The target is a helix-turn-helix transcriptional regulator from Pseudomonadota.

Target sequence: MPIPVTPPRNHIRLALRTIRKACGLSQEAFALISSRTYVSTLERGLKSPTLNKIDELAEVMQIHPLTLLVLAYAEPGHLDECQKLMNQVTSELSRLTITD

Starting minibinder sequence: SELERLERRLRRYLRRRGYSEEDIRSVVEAVRLLIEGGSSEEVRRALRRLRRILGREEDAIAILSLAARYMPNEEDREEARRQRRELIRRRNQ

All structures and binding outcomes described here are computational predictions, not experimental measurements.

## Design 1: position 65

S65R is predicted to weaken binding. In the starting design, S65 on the binder's fourth helix rests against target V60, whereas the mutant cannot be placed on the target with confidence. A long, charged arginine may be hard to accommodate where a small serine meets a hydrophobic side chain. The starting sequence remains the working design.

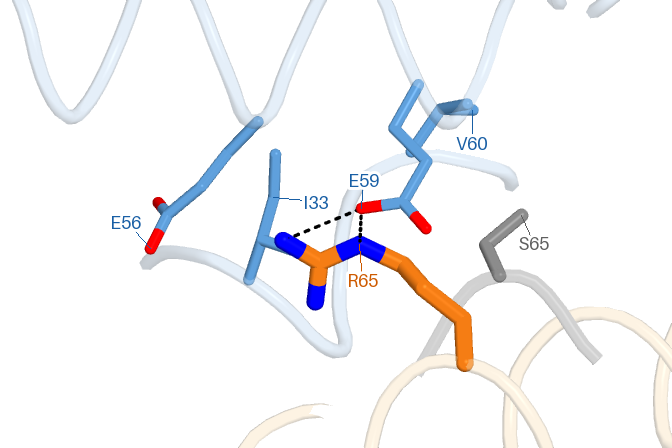
S65R is shown with the old side chain in gray, the new one in orange, and target I33, E56, E59 and V60 in blue. Each close-up shows one of several predicted models, with close polar atoms joined by dashes; the discussion ignores those that don't recur across predictions.

## Design 2: positions 13 and 17

Y13M + R17L underperforms in silico and is set aside. Both positions lie on the binder's first helix, where Y13 lies against target A31 and L32, and R17 forms a salt bridge with target E28. The mutant has no reliable bound structure. Losing either the aromatic surface or the charge pairing could be responsible.

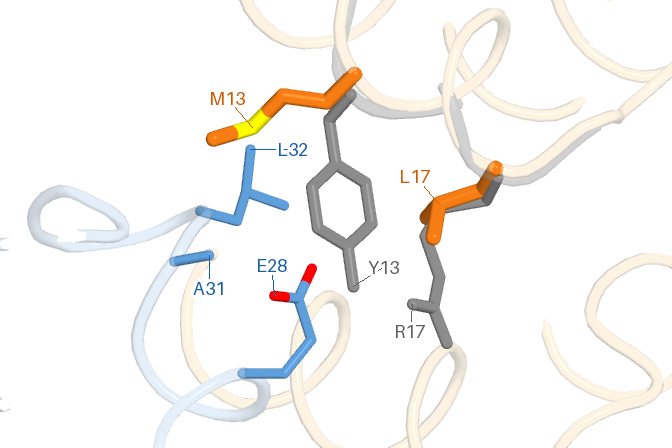
Y13M + R17L is overlaid on the earlier design's pose, with target E28, A31 and L32.

## Design 3: positions 62, 65 and 66

With A62S + S65A + L66F, predicted binding is essentially unchanged, and the working design stays as it is. On the binder's fourth helix, F66 extends the leucine's contact with target L32 to target I33, but A65 only grazes target V60, and position 62 remains marginal. Binder E58 and R84 also lose hydrogen bonds, to target S26 and the backbone of target E59 respectively. Gains and losses may cancel.

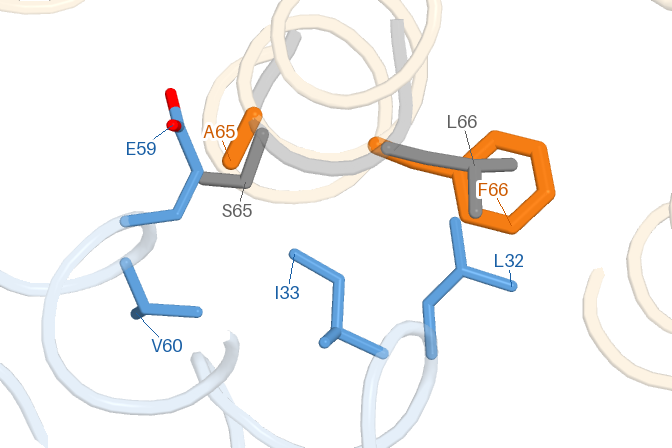
L66F and S65A are shown with target L32, I33, E59 and V60.

## Design 4: positions 63, 66 and 73

I63V + L66F + N73S is predicted to boost binding and becomes the working design. Binder positions 63 and 66 touch target L32 both before and after, while loop position 73 has no persistent target contact in either form. A smaller valine beside a larger phenylalanine may fit the target's leucine more closely. No single mutation can take the credit, however, and L66F brought no net gain with different partners in design 3.

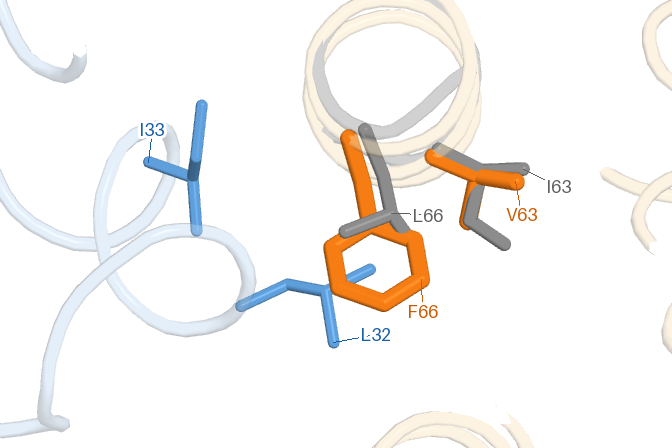
L66F and I63V are shown with target L32 and I33.

## Design 5: positions 9 and 61

Predicted binding is sharply reduced by R9W + I61L, which is not kept. In the working design, R9 on the first helix hydrogen-bonds to the backbone of target L32 and I33, and I61 on the fourth meets target L25. The mutant yields no dependable pose. Tryptophan lacks the flexible reach and multiple donors that suit arginine to backbone carbonyls, making it a plausible cause, although leucine's different branching could also matter.

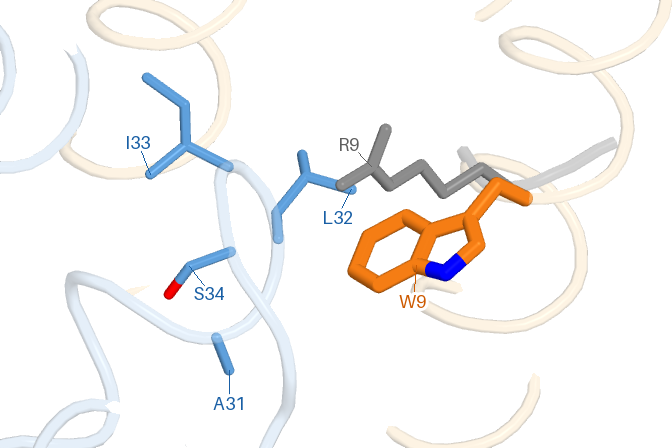
R9W is overlaid on the earlier design's pose, with target A31, L32, I33 and S34.

## Design 6: positions 58, 66 and 88

E58K + F66V + I88R is predicted to diminish binding severely and is discarded. Beforehand, binder E58 hydrogen-bonds to the side chain and backbone of target S26, F66 covers target L32, and I88 on the fifth helix brushes target C23. The mutant's placement is uncertain. Lysine cannot accept hydrogen bonds as glutamate does, valine offers less hydrophobic surface, and arginine brings charge to a nonpolar contact, so any of these could contribute.

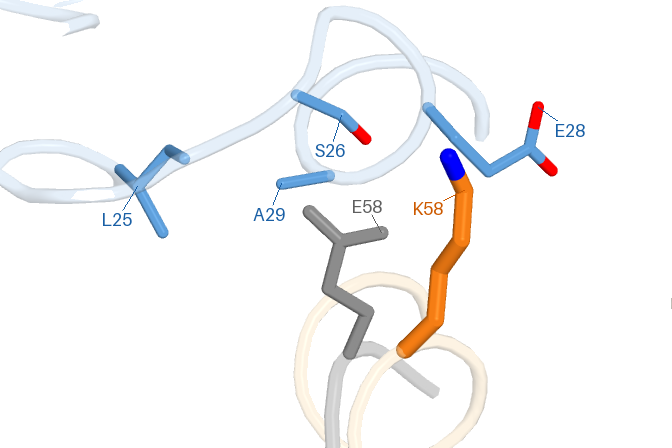
E58K is overlaid on the earlier design's pose, with target L25, S26, E28 and A29.

## Design 7: position 13

Y13F underperforms the working design in silico, so tyrosine stays. The phenylalanine keeps the contact with target L32 and adds target A31, while binder R85 gains a hydrogen bond to target Q62 and binder I88 reaches target L25. These contacts do not explain the decline. Since only a hydroxyl is removed, that group appears useful even without an identified partner on the target.

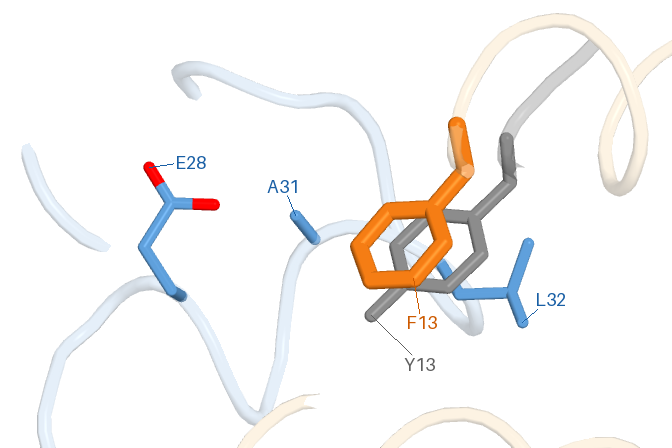
Y13F is shown with target E28, A31 and L32.

## Design 8: positions 9 and 84

R9Y + R84Y is predicted to weaken binding and is not carried forward. Binder Y9 merely skims target A31, L32 and S34, forfeiting the arginine's backbone hydrogen bonds. On the fifth helix, Y84 exchanges a hydrogen bond to the backbone of target V60 for bonds to target E59 and Q62. Other contacts shift too, with binder V63 leaving target L32. The loss of R9, shared with design 5, is a likely but unisolated cause.

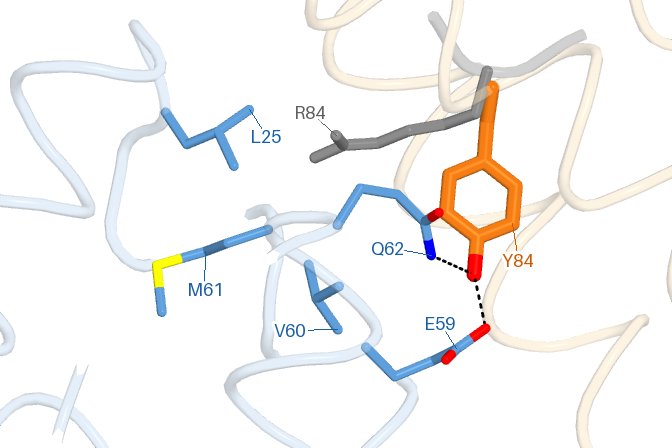
R84Y is shown with target L25, E59, V60, M61 and Q62.

## Design 9: position 68

A68V reduces predicted binding, and the alanine is retained. On the binder's fourth helix, A68 only just reaches target E59, whereas valine presses against it. Meanwhile binder L10 loses contact with target L32, and binder R9 gains it. A branched hydrophobic group is a poor partner for a carboxylate and is less favorable in a helix than alanine, and either effect could outweigh the closer contact.

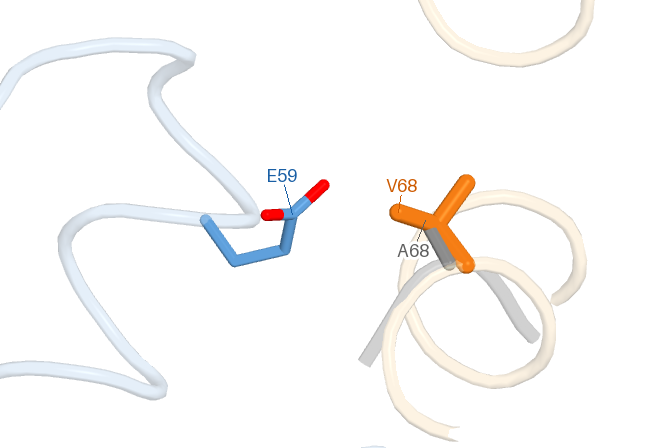
A68V is shown with target E59.

## Design 10: positions 64 and 76

L64Y + D76N outperforms the working design in silico and replaces it. Neither position, on the binder's fourth and fifth helices respectively, contacts the target consistently before or after mutation. The only contact change is that binder E58 loses its hydrogen bond to the backbone of target S26, which does not account for the gain. An indirect effect through the binder's own packing or charge is possible.

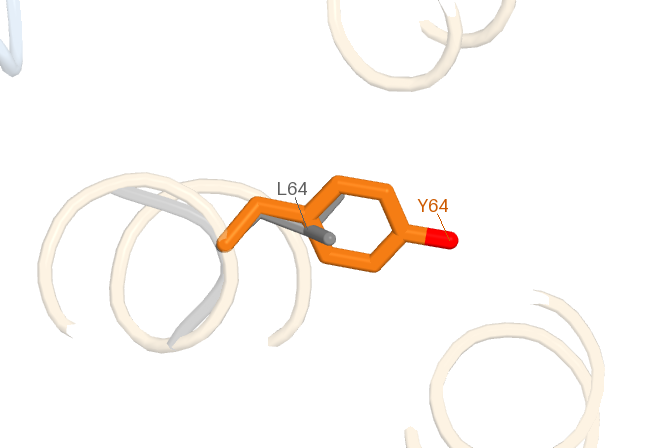
L64Y is shown with no target residue close enough to be drawn.

## Design 11: position 85

R85E is predicted to diminish binding and is dropped. Arginine and glutamate at this position on the binder's fifth helix both make only glancing contact with target Q62. With no contact lost, electrostatics offers a possible explanation, as the mutation adds negative charge to a helix that faces target E59.

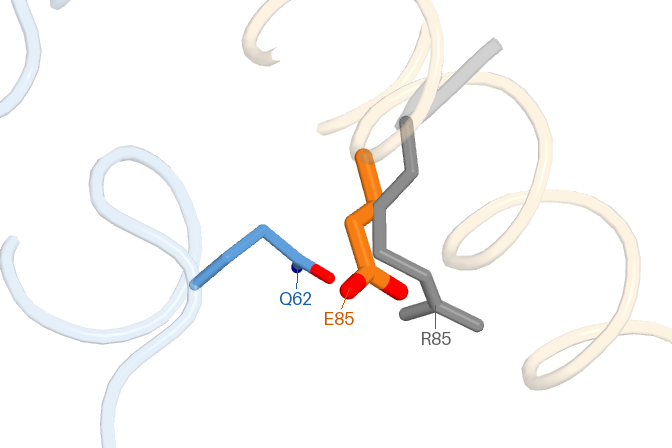
R85E is shown with target Q62.

## Design 12: positions 17, 65 and 66

R17H + S65H + F66Y falls far below the working design in predicted binding and is rejected. Binder H17 replaces the salt bridge to target E28 with a hydrogen bond, H65 spreads from target V60 onto E59, and Y66 stays against target L32. Elsewhere, binder I61 leaves target L25, R69 loses its hydrogen bond to target N52, and the salt bridge to target E59 passes from R81 to R69. Added bulk on the fourth helix may displace its neighbors, consistent with S65R, but the individual effects are unresolved.

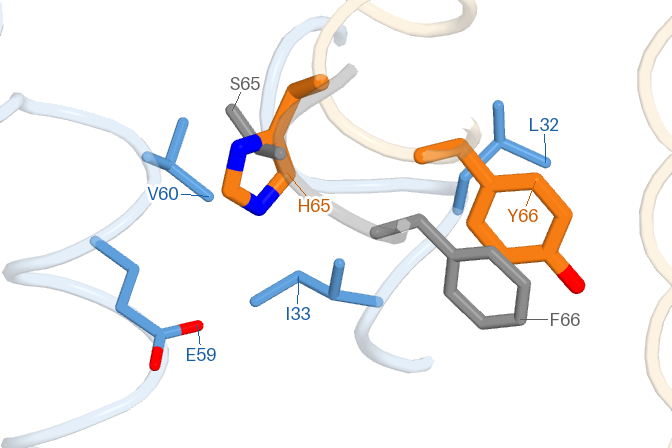
S65H and F66Y are shown with target L32, I33, E59 and V60.

## Design 13: positions 9 and 10

R9D + L10A is predicted to weaken binding greatly, and the working design stands. Binder R9 had bonded to the backbone of target L32 and I33, with binder L10 against the L32 side chain. No trustworthy complex emerges for the mutant. Aspartate cannot donate hydrogen bonds to carbonyls and alanine removes most of the leucine's surface, so the pair probably undermines both the polar and the hydrophobic hold on this segment.

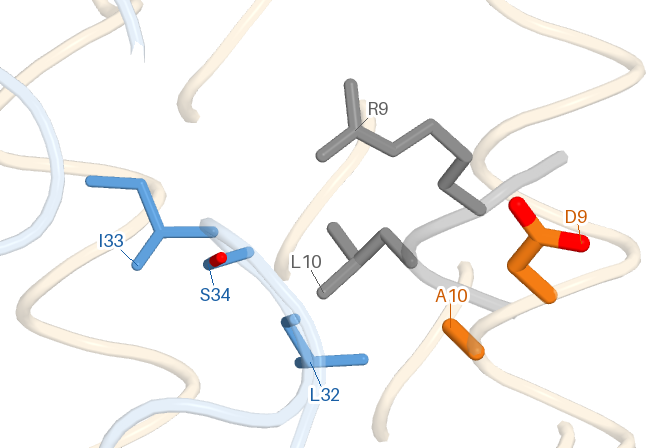
R9D + L10A is shown with target L32, I33 and S34.

## Design 14: position 85

R85H underperforms in silico and is not adopted. The histidine makes fuller contact with target Q62 than the arginine does, while binder R84 trades its hydrogen bond to the backbone of target V60 for a salt bridge with target E59. The contacts give no clear reason for the decline, though a short, rigid ring may suit this helical position less well than a flexible chain.

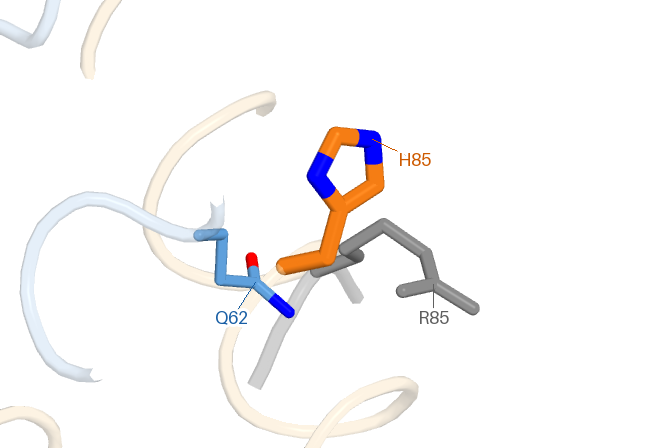
R85H is shown with target Q62.

## Design 15: position 84

R84A is predicted to strengthen binding and is carried into the working design. Alanine gives up the hydrogen bond to the backbone of target V60 but still touches target Q62. Binder R17 loses its salt bridge to target E28, while Y13 gains contact with target A31, S65 with target E59, and E58 regains its bond to the backbone of target S26. The small, helix-favoring residue may let the binder settle more comfortably, outweighing the lost polar interactions.

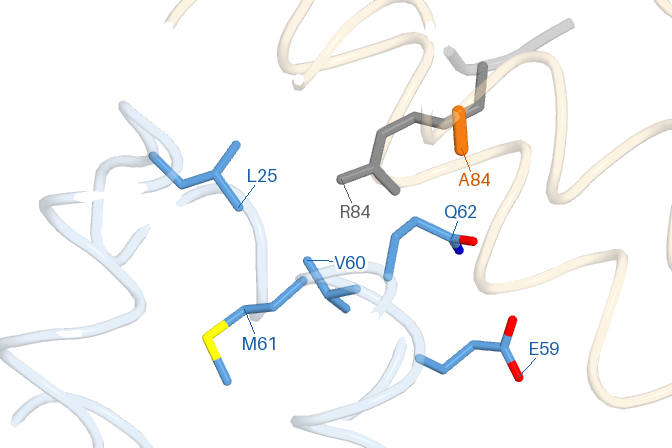
R84A is shown with target L25, E59, V60, M61 and Q62.

## Design 16: positions 81 and 85

With R81I + R85K, predicted binding is strongly reduced, so both arginines stay. On the binder's fifth helix, R81 lies along target E59 and Q62 and forms a salt bridge with E59, whereas isoleucine scarcely reaches Q62. K85 preserves the charge and the Q62 contact, which points to R81I as the likelier cause. Binder R69 picks up a salt bridge to target E59, apparently without compensating, and binder S65 loses its packing against target E59 and V60.

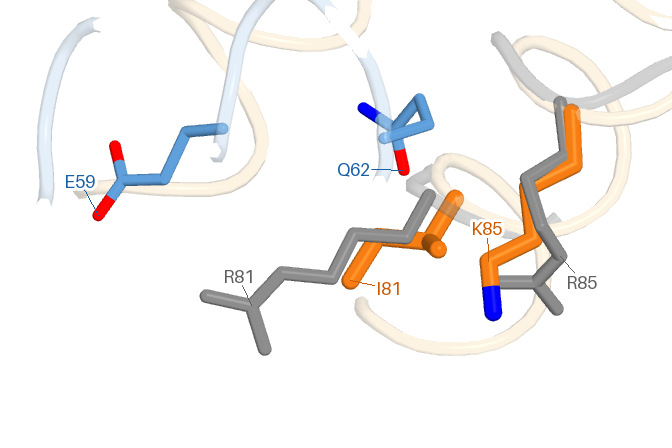
R81I + R85K is shown with target E59 and Q62.

## Design 17: position 85

R85Q leaves predicted binding about the same, and the working design keeps its arginine. Glutamine rests against target Q62 just as arginine does. Positive charge therefore seems dispensable here. Taken with the glutamate and histidine mutants, this suggests a preference for a flexible polar side chain that is not acidic.

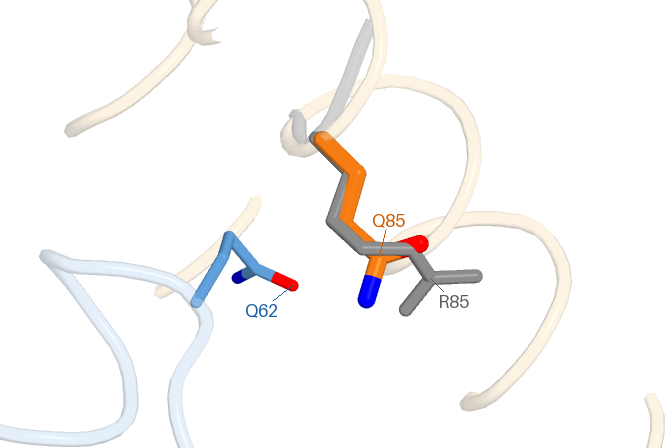
R85Q is shown with target Q62.

## Design 18: positions 84 and 91

A84F + R91Y is predicted to diminish binding markedly and is not retained. Binder F84 still meets target Q62, but Y91, near the end of the fifth helix, loses the arginine's hydrogen bond to the backbone of target G24 and finds no lasting substitute. Binder R9 also loses its bond to the backbone of target I33, Y13 its contact with target A31, and R81 its contact with target Q62. Renewed bulk at 84, the lost anchor at 91, or both may unsettle the interface.

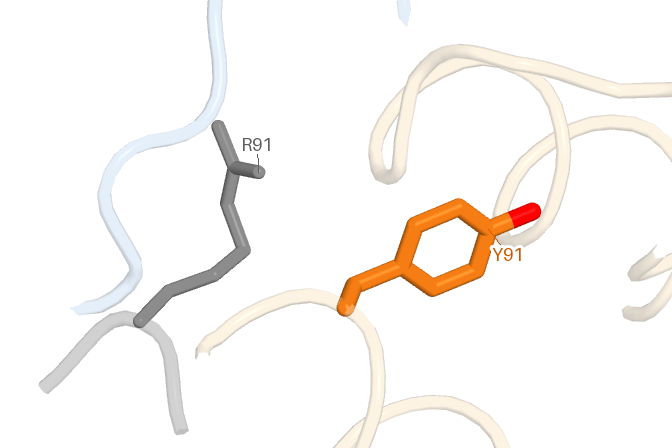
R91Y is shown with the old binder overlaid on the new pose and no target residue close enough to be drawn.

## The final design and the target's preferences

The best design overall is design 15, which carries I63V + L64Y + L66F + N73S + D76N + R84A. It far outperforms the starting design in silico, and its interface is predicted with confidence.

Final sequence: SELERLERRLRRYLRRRGYSEEDIRSVVEAVRLLIEGGSSEEVRRALRRLRRILGREEDAIAVYSFAARYMPSEENREEARRQARELIRRRNQ

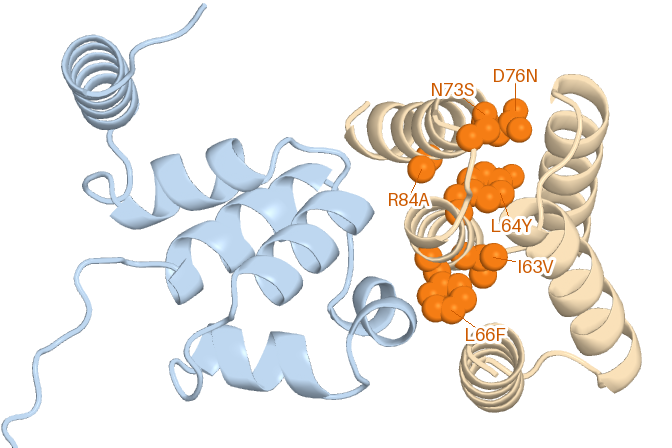
The whole final complex is shown with the target in pale blue, the binder in pale orange, and side chains that differ from the start as orange spheres.

The predictions favor hydrophobic cover for target L32, supplied by binder L10, Y13 and F66, with tyrosine preferred to phenylalanine at 13. Binder I61 adds nonpolar contact with target L25, and I88 with target C23 and M61.

Around these contacts, they favor polar side chains that reach the target's backbone: binder R9 to target L32, I33 and S34, binder E58 to target S26 and A29, and binder R91 to target G24. Positive residues suit the target's acidic groups, with binder R81 pairing with target E59, and binder R16 and R17 lying by target E28. Every design replacing R9, R17, E58, R81 or R91 underperforms in silico, although each also carries other mutations.

Near target E59, V60 and Q62, the predictions favor small residues: serine at binder position 65 and alanine at 68 and 84. Position 85 accepts arginine or glutamine. The changes to avoid are added bulk at those small positions, glutamate or histidine at 85, and aromatic or acidic replacements for the arginines that bond to the target's backbone.